# A minibinder against a MarR family regulator

The target is a DNA-binding transcriptional regulator of the MarR family, from Actinomycetes.

Target sequence: MPDVGVLSAHLLSGFQKELFTRLSESGHGQLRPRHGAVMAHLGADGSRASELSERSGQHKQVIGTLIDELETLGYVIRQPDPADRRAKLVVPTERGRAEMVLARRIVGEIEGRFAELVGAERFAEFKAVFDEIARTY

Starting binder: ELSLFDQLWEIYVRFLDEVYDDIFDDDDFDSDSAYNNFLALLSMQDIFLDFLDEARENGEGGTSEEDRRFLRRFERKMRRAVRRYRR

A model of the two together, with the target as the first chain:
């Protein structure tokens, strides 16, 4: 049996391939896994870049560049934070909101197939144990 | 005018896209290939962060020639990392 590092890389590669292939089939083929550092952590009402940096664990300058790319692709915009005019919020566009909804649905369908494969209770336990172990790092 | 960070980023993304394009196009890769791809991605990230730190330490200092040499060194290390793990 492969060790946990090999198993994790295999599962992640397969998961990412399926997610991004299905996103591309629905018109989101310009998105790459790196954009998930923003899109997967973005709040429905927007988020500050500092919050995205904290949530993703990515350097602030990297997050800023990813936001620029996503803005150019039409997924997000920057606007003043109504709660603090000195700050900017990164807010999803209509295209960004559609992508976020679609991505969540695709992830749910992928995980649903895993649950069918091994049983729903076993899959839920797998996720819980995986999360508990991963949090030790 | 592109900053040194922007130029590092463009090179880094070019290699990332190459690796992910290969991963996504390979219908038959196994657990060992998946792990080798992951090691390549980790090595590339380490190299990028090291060069980012080096660029920040040098501050305003680089001439255009020094920047070109720095970027060529970065690109060479990135290419070596991809070749080492993506066999």

All structures here are models, and all effects on binding are computed estimates that no experiment has tested.

## The contacts around target H10 and K17

Round 1 introduces S31Y and A34E into the binder's second helix, and predicted affinity is essentially unchanged. S31 hydrogen-bonds to target H10, whereas the larger Y31 packs across target P2, V6, L7 and H10, and E34 takes over the hydrogen bonding. The binder's loop loses contacts with target S13 and K17, which may cancel any gain. The starting design remains the baseline.

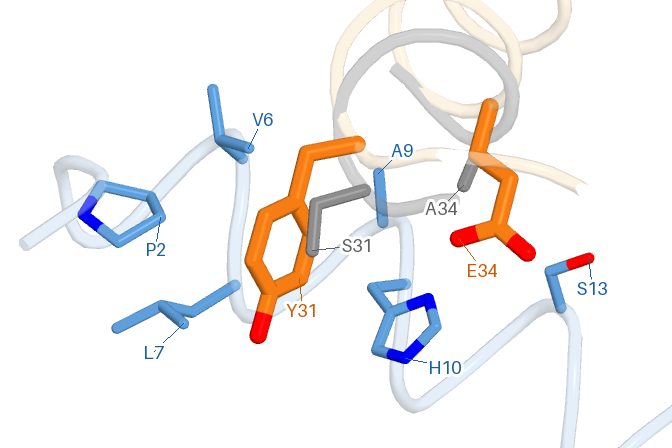
S31Y and A34E near target P2, V6, L7 and H10, with old side chains in gray, new ones in orange and target residues in blue. These views use one predicted model apiece and draw its polar contacts as dashes; the text follows the consensus of the predictions, so the two can differ.

Round 2 combines F24R, D27E and A34M, and predicted binding is far weaker. The variant cannot be placed reliably on the target. In the baseline, binder F24 lies against target Q16, K17, F20 and P33. Replacing its ring with a positive charge beside a lysine is a plausible cause, though the other mutations may contribute.

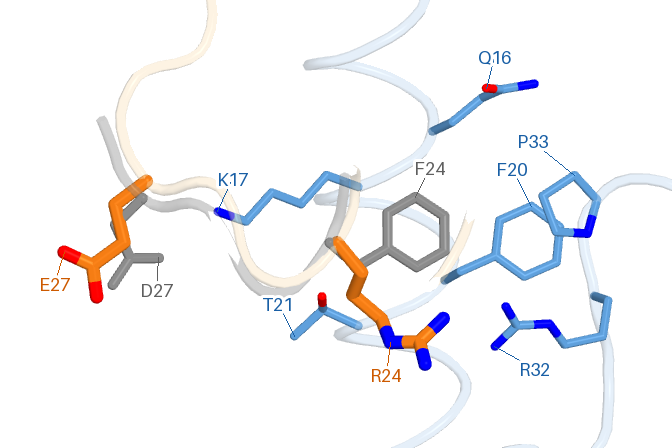
F24R and D27E, overlaid on the earlier design's pose, near target Q16, K17, F20 and P33.

With D26P and S31N, round 3 gives a much poorer predicted binder. N31 keeps the hydrogen bond to target H10, but P26 loses the backbone hydrogen bond to target K17, and binder F24 parts from target F20 and P33. Proline restricts the backbone and may reshape the loop just after F24.

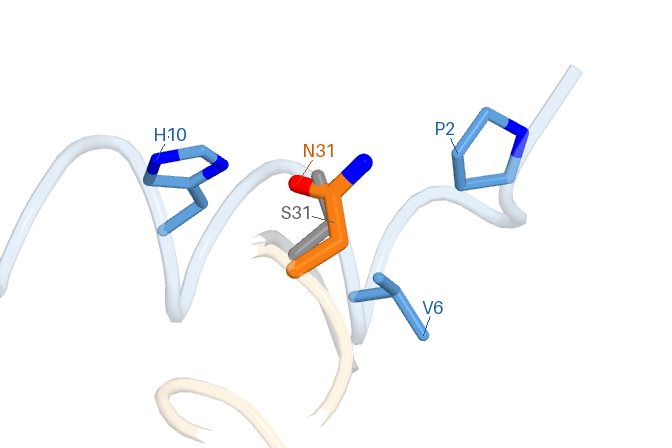
S31N beside target V6 and H10.

In round 4, F5L, F24T and S31D sharply decrease predicted affinity. L5 gives up the phenylalanine's packing on target Q61 and T65, and T24 retains only target K17 from its former patch. D31 still hydrogen-bonds to target H10, but binder D21 loses its salt bridge to target R32. Removing two aromatic rings probably leaves too little surface buried.

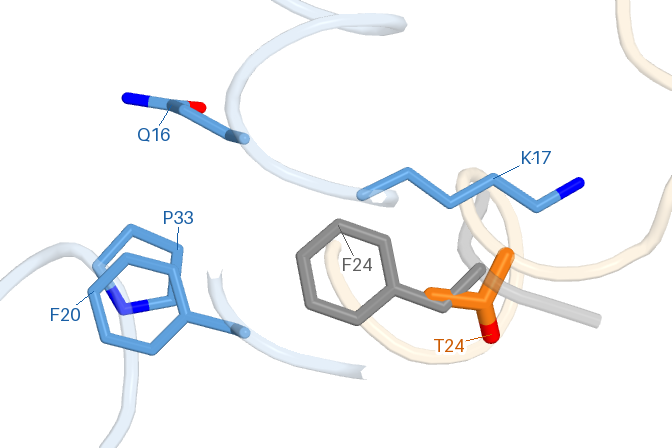
F24T with target Q16, K17, F20 and P33.

## The target's arginines and the Q61 surface

Round 5 makes D17E and D21N, and the variant is predicted to bind far worse, with no dependable bound arrangement. In the baseline, binder D17 forms salt bridges with target R32 and R34, and D21 with R32. Glutamate keeps the charge but lengthens the side chain, while asparagine removes the charge. The arginines may need both the charge and its precise placement.

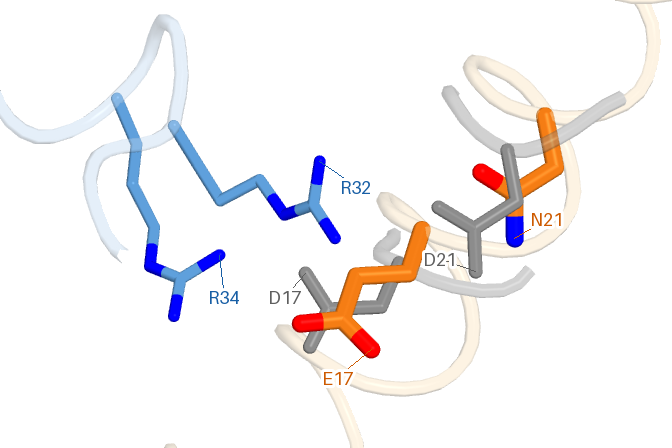
D17E and D21N facing target R32 and R34.

F48I and L52Q, in round 6, make predicted binding much weaker. The original residues only graze target V62 and Q61. I48 has no persistent contact, Q52 stays marginal, and binder F5 loses target Q61. These small changes hardly explain so large a drop, although the original hydrophobic side chains may help hold the binder's helices together.

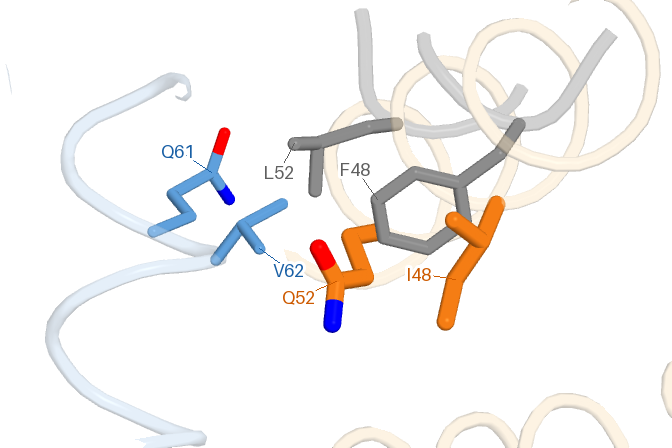
L52Q and F48I near target Q61 and V62.

## The target's N-terminal helix and P33

Round 7 tests D26Y, A34N and Y35I, and the result is greatly inferior by the score. Y26 preserves the backbone hydrogen bond to target K17, but N34 no longer packs on target H10. I35 meets H10 in place of target G5, V6 and A9, which the tyrosine covered. Such small residues leave room for a flat ring, and a branched side chain may fit less well.

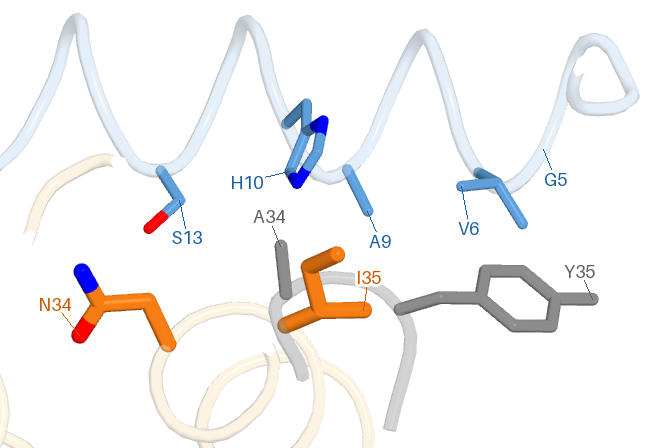
Y35I and A34N along target G5, V6, A9 and H10.

Predicted affinity falls steeply in round 8 with S31L, Q45R and R56E. Leucine cannot make the serine's hydrogen bond to target H10, though neither does Y31 in round 1. Binder Q45 and R56 only brush target Q58 and H59. The variant's placement is too uncertain to reveal a cause.

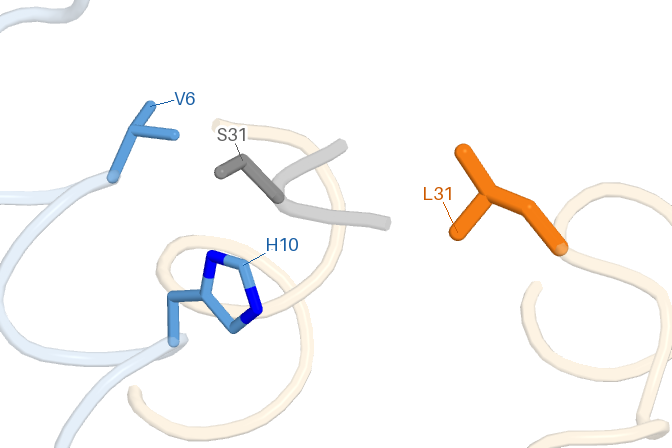
S31L, superimposed on the earlier design's pose, beside target V6 and H10.

Round 9 brings V13A, Y20F and D26G, and the design is predicted to bind much worse. A13 scarcely reaches target R34, on which valine packed. F20 of the binder keeps target P33 and adds target F20 and R32, while G26 retains the backbone bond to target K17. However, binder D21 loses its salt bridge and binder F24 loses target Q16 and F20, so the new packing may come at its neighbors' expense.

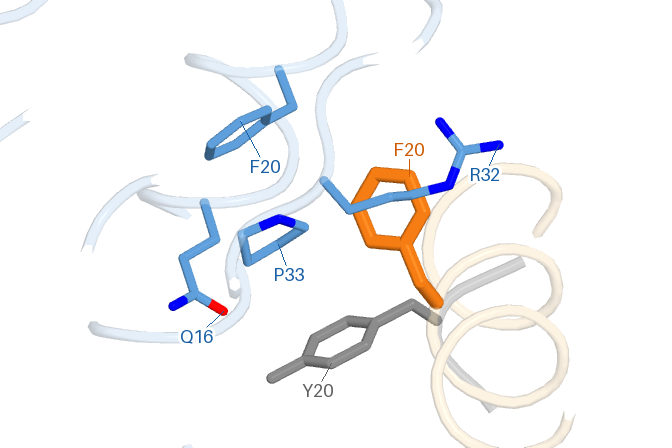
Binder Y20F among target F20, R32 and P33.

After S31E and Y35E in round 10, predicted binding is weaker. E31 touches target V6 and H10 without the serine's hydrogen bond, and E35 keeps V6 but leaves target G5 and A9. Carboxylates probably suit this largely nonpolar stretch poorly, since they shed water without finding a clear charged partner.

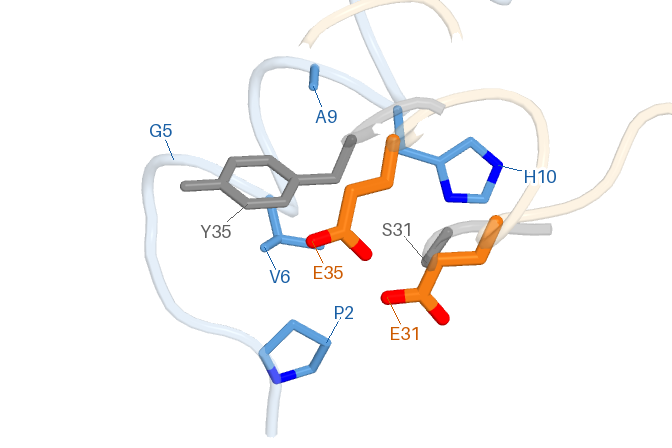
S31E and Y35E against target G5, V6, A9 and H10.

## The rim of target R34

Round 11 pairs F5Q with V13L and yields a far poorer predicted binder, whose position on the target is unresolved. Glutamine removes the ring that rests on target Q61 and T65, and leucine adds bulk where valine meets target R34. Either could be responsible. All the variants so far have been set aside.

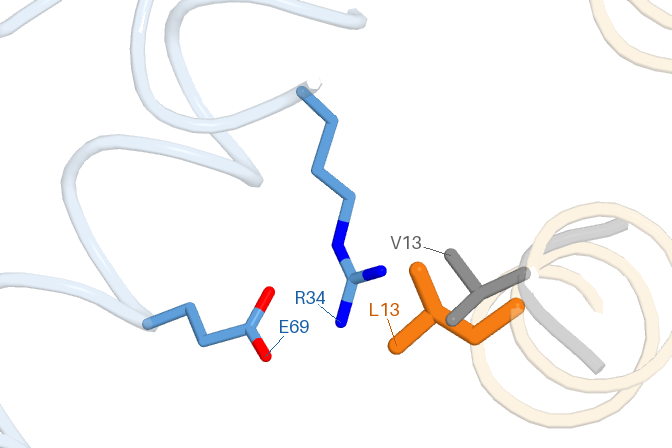
V13L near target R34 and E69.

In round 12, V13T and R56T increase predicted affinity. T13 packs on target R34 as valine did, while T56 shows no steady contact where arginine skimmed target H59. Threonine keeps valine's branched shape and adds a hydroxyl, which may suit a charged neighborhood. Losing R56 also removes a positive charge facing a target rich in basic residues. The contacts do not distinguish these explanations, and both mutations enter the baseline.

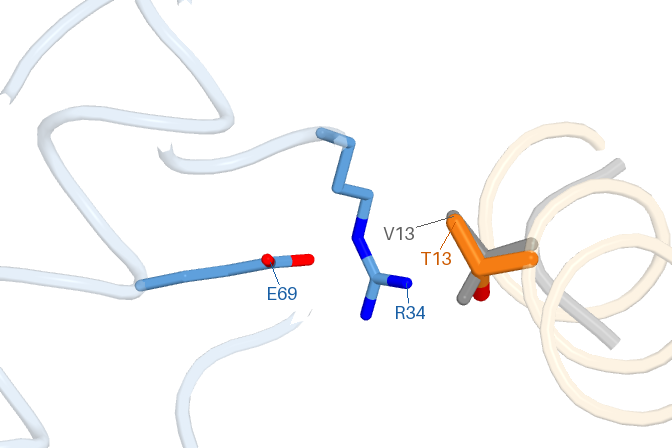
V13T beside target R34 and E69.

Round 13 adds L16E, S31Y and R84E, and predicted binding is stronger. Binder L16 hardly touches target R34, but E16 packs against it and forms a salt bridge. Y31 again trades the serine's hydrogen bond for coverage of target P2, V6, L7 and H10. Position 84, in the third helix, stays clear of the target. The salt bridge is an attractive explanation, since S31Y brought no net gain alongside A34E, but no variant isolates it. All three mutations are carried forward.

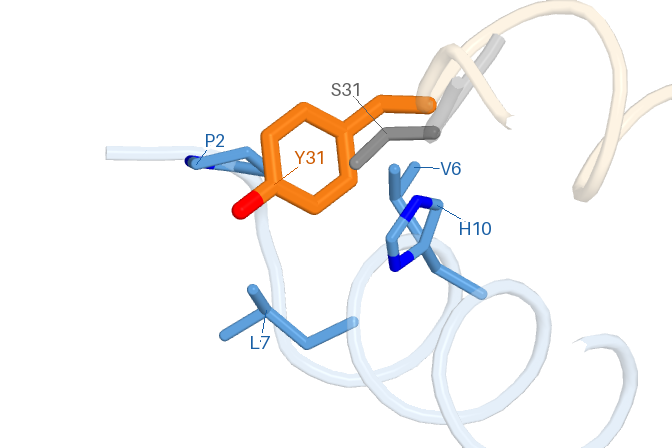
S31Y with target P2, V6, L7 and H10.

## The binder's loop and the interface edges

D6E and D30S leave predicted affinity about level in round 14, and the baseline stands. Binder position 6 makes no lasting contact with either acid, and position 30 only skims target H10 before and after. Such peripheral sites apparently tolerate modest changes.

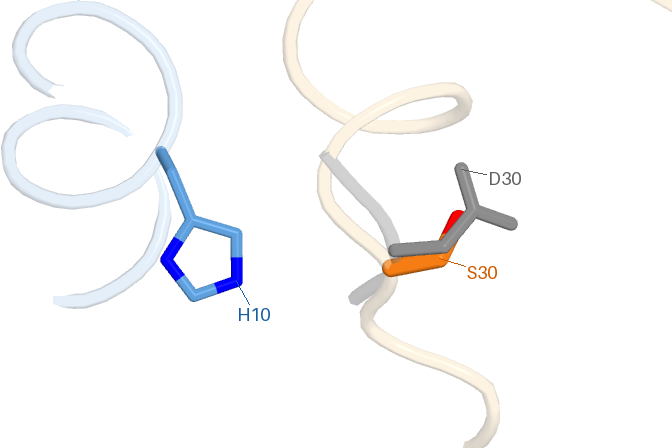
D30S near target H10.

Round 15 tries F24W, D25E and F38W, and the variant is predicted to bind about as well as the baseline. W24 keeps the phenylalanine's partners and adds a backbone hydrogen bond to target K17. W38 extends from target A9 to L12, while position 25 stays off the target. Larger rings seem to fit without adding a net advantage, and they are not retained.

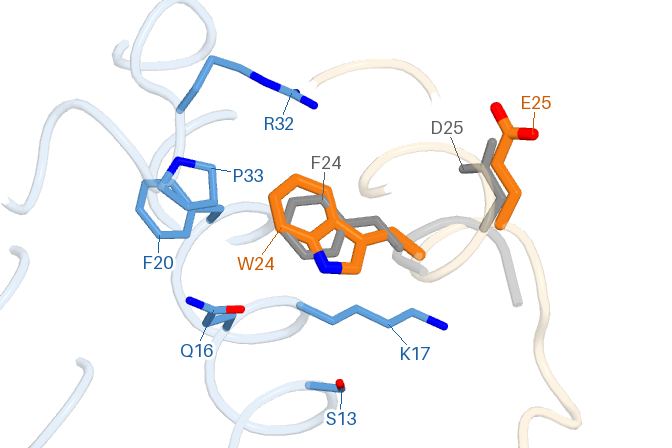
F24W and D25E near target Q16, K17, F20 and P33.

In round 16, D53A and T56E are neutral by the score and are not adopted. Binder position 53 has no stable contact in either form. T56 lightly touches target Q61 in the current baseline, and E56 brushes both H59 and Q61, probably too faintly to matter.

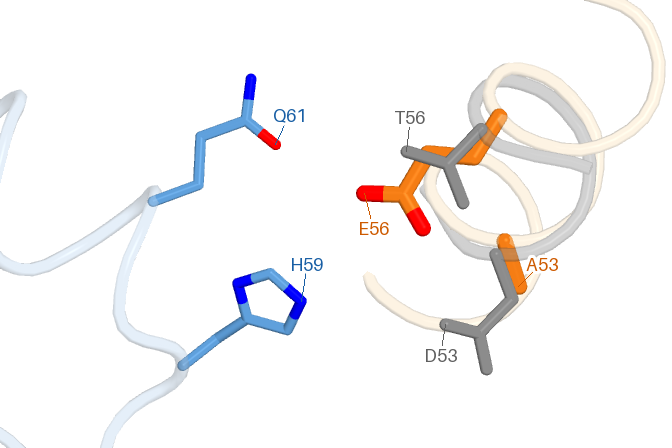
T56E and D53A near target H59 and Q61.

Round 17 combines F24W with D30S, and predicted binding is again comparable. W24 holds the same patch, reaches target R32 and bonds through the backbone to target K17, but binder D26 loses its own bond to K17. S30 remains marginal. This looks like an exchange of contacts, and the baseline is kept.

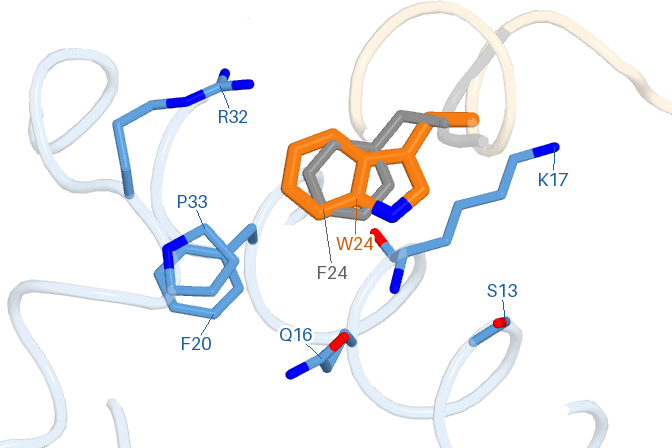
F24W among target Q16, K17, F20, R32 and P33.

With F5A and Y31V, round 18 decreases predicted affinity greatly, and the variant is dropped. A5 loses target Q61 and T65, and V31 loses target L7 while keeping P2, V6 and H10. Binder F48 and L52 also leave target V62 and H59, suggesting that F5 supports this whole end of the interface. Every variant lacking F5 fares badly, though each carries other mutations.

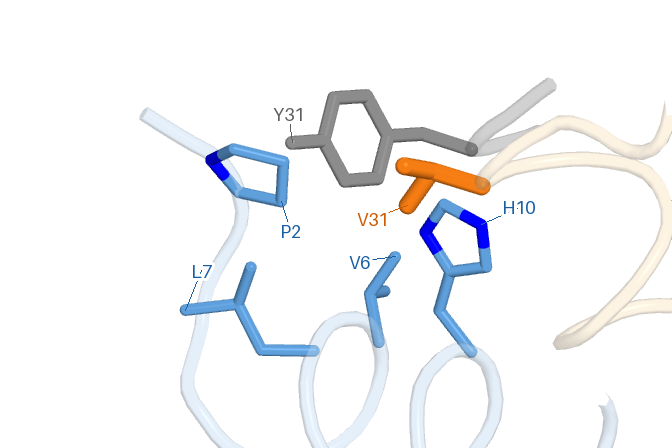
Y31V against target P2, V6, L7 and H10.

Round 19 introduces E18S, F29T and E57R, with little change in predicted affinity, so none is kept. Binder F29 packs on target H10, S13 and G14, whereas T29 makes a backbone hydrogen bond to H10, which may compensate. Positions 18 and 57 have no regular target contact before or after.

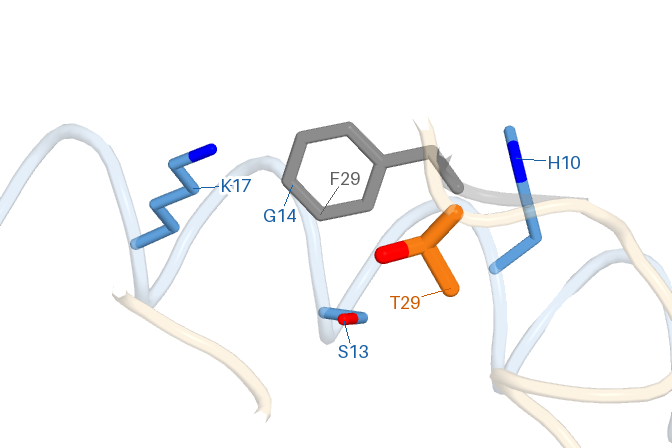
F29T beside target H10, S13 and G14.

## The assembled interface

The best design comes from round 13 and carries V13T, L16E, S31Y, R56T and R84E. It is a better predicted binder than the start, and its interface is modeled with confidence.

Final binder: ELSLFDQLWEIYTRFEDEVYDDIFDDDDFDYDSAYNNFLALLSMQDIFLDFLDEATENGEGGTSEEDRRFLRRFERKMRRAVREYRR

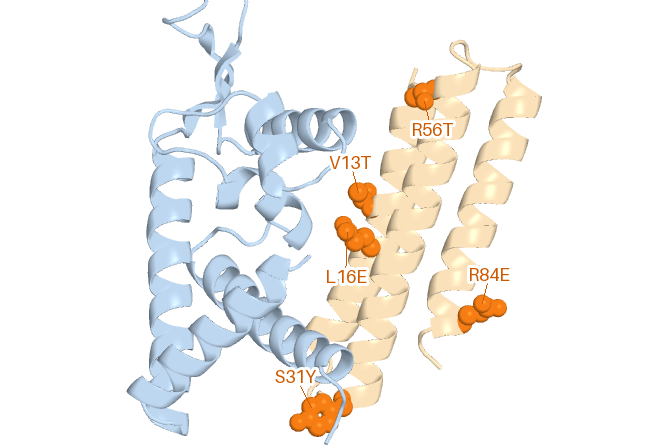
The final complex, with the target in pale blue, the binder in pale orange and side chains that differ from the start as orange spheres.

The predictions favor an acidic face on the binder's first helix, with E16, D17 and D21 pairing with target R32 and R34. Beside them, a small branched residue at binder position 13, threonine in the best design, rests on R34. In the loop, binder D26 and D27 hold target K17 through a backbone hydrogen bond and a salt bridge.

Aromatic side chains supply most of the packing. Binder F5 covers target Q61 and T65, and Y20 meets target P33. Phenylalanine or tryptophan at binder position 24 spans target Q16, K17, F20 and P33. Binder W9, never varied, lies against target R34, V62, T65 and L66 and hydrogen-bonds to E69. Y31, Y35 and F38 of the binder line the target's N-terminal end, while F48 and L52 add hydrophobic contact with target V62 and H59.

Because mutations came in groups, the cautions about single positions are inferences. The predictions disfavor removing the binder's rings at 5, 24 or 35, altering the D17 and D21 pair, placing proline at 26, and replacing F48 and L52 with smaller or polar residues. Peripheral binder positions such as 6, 18, 25, 30, 53 and 57 appear tolerant, with little predicted gain from the changes tried.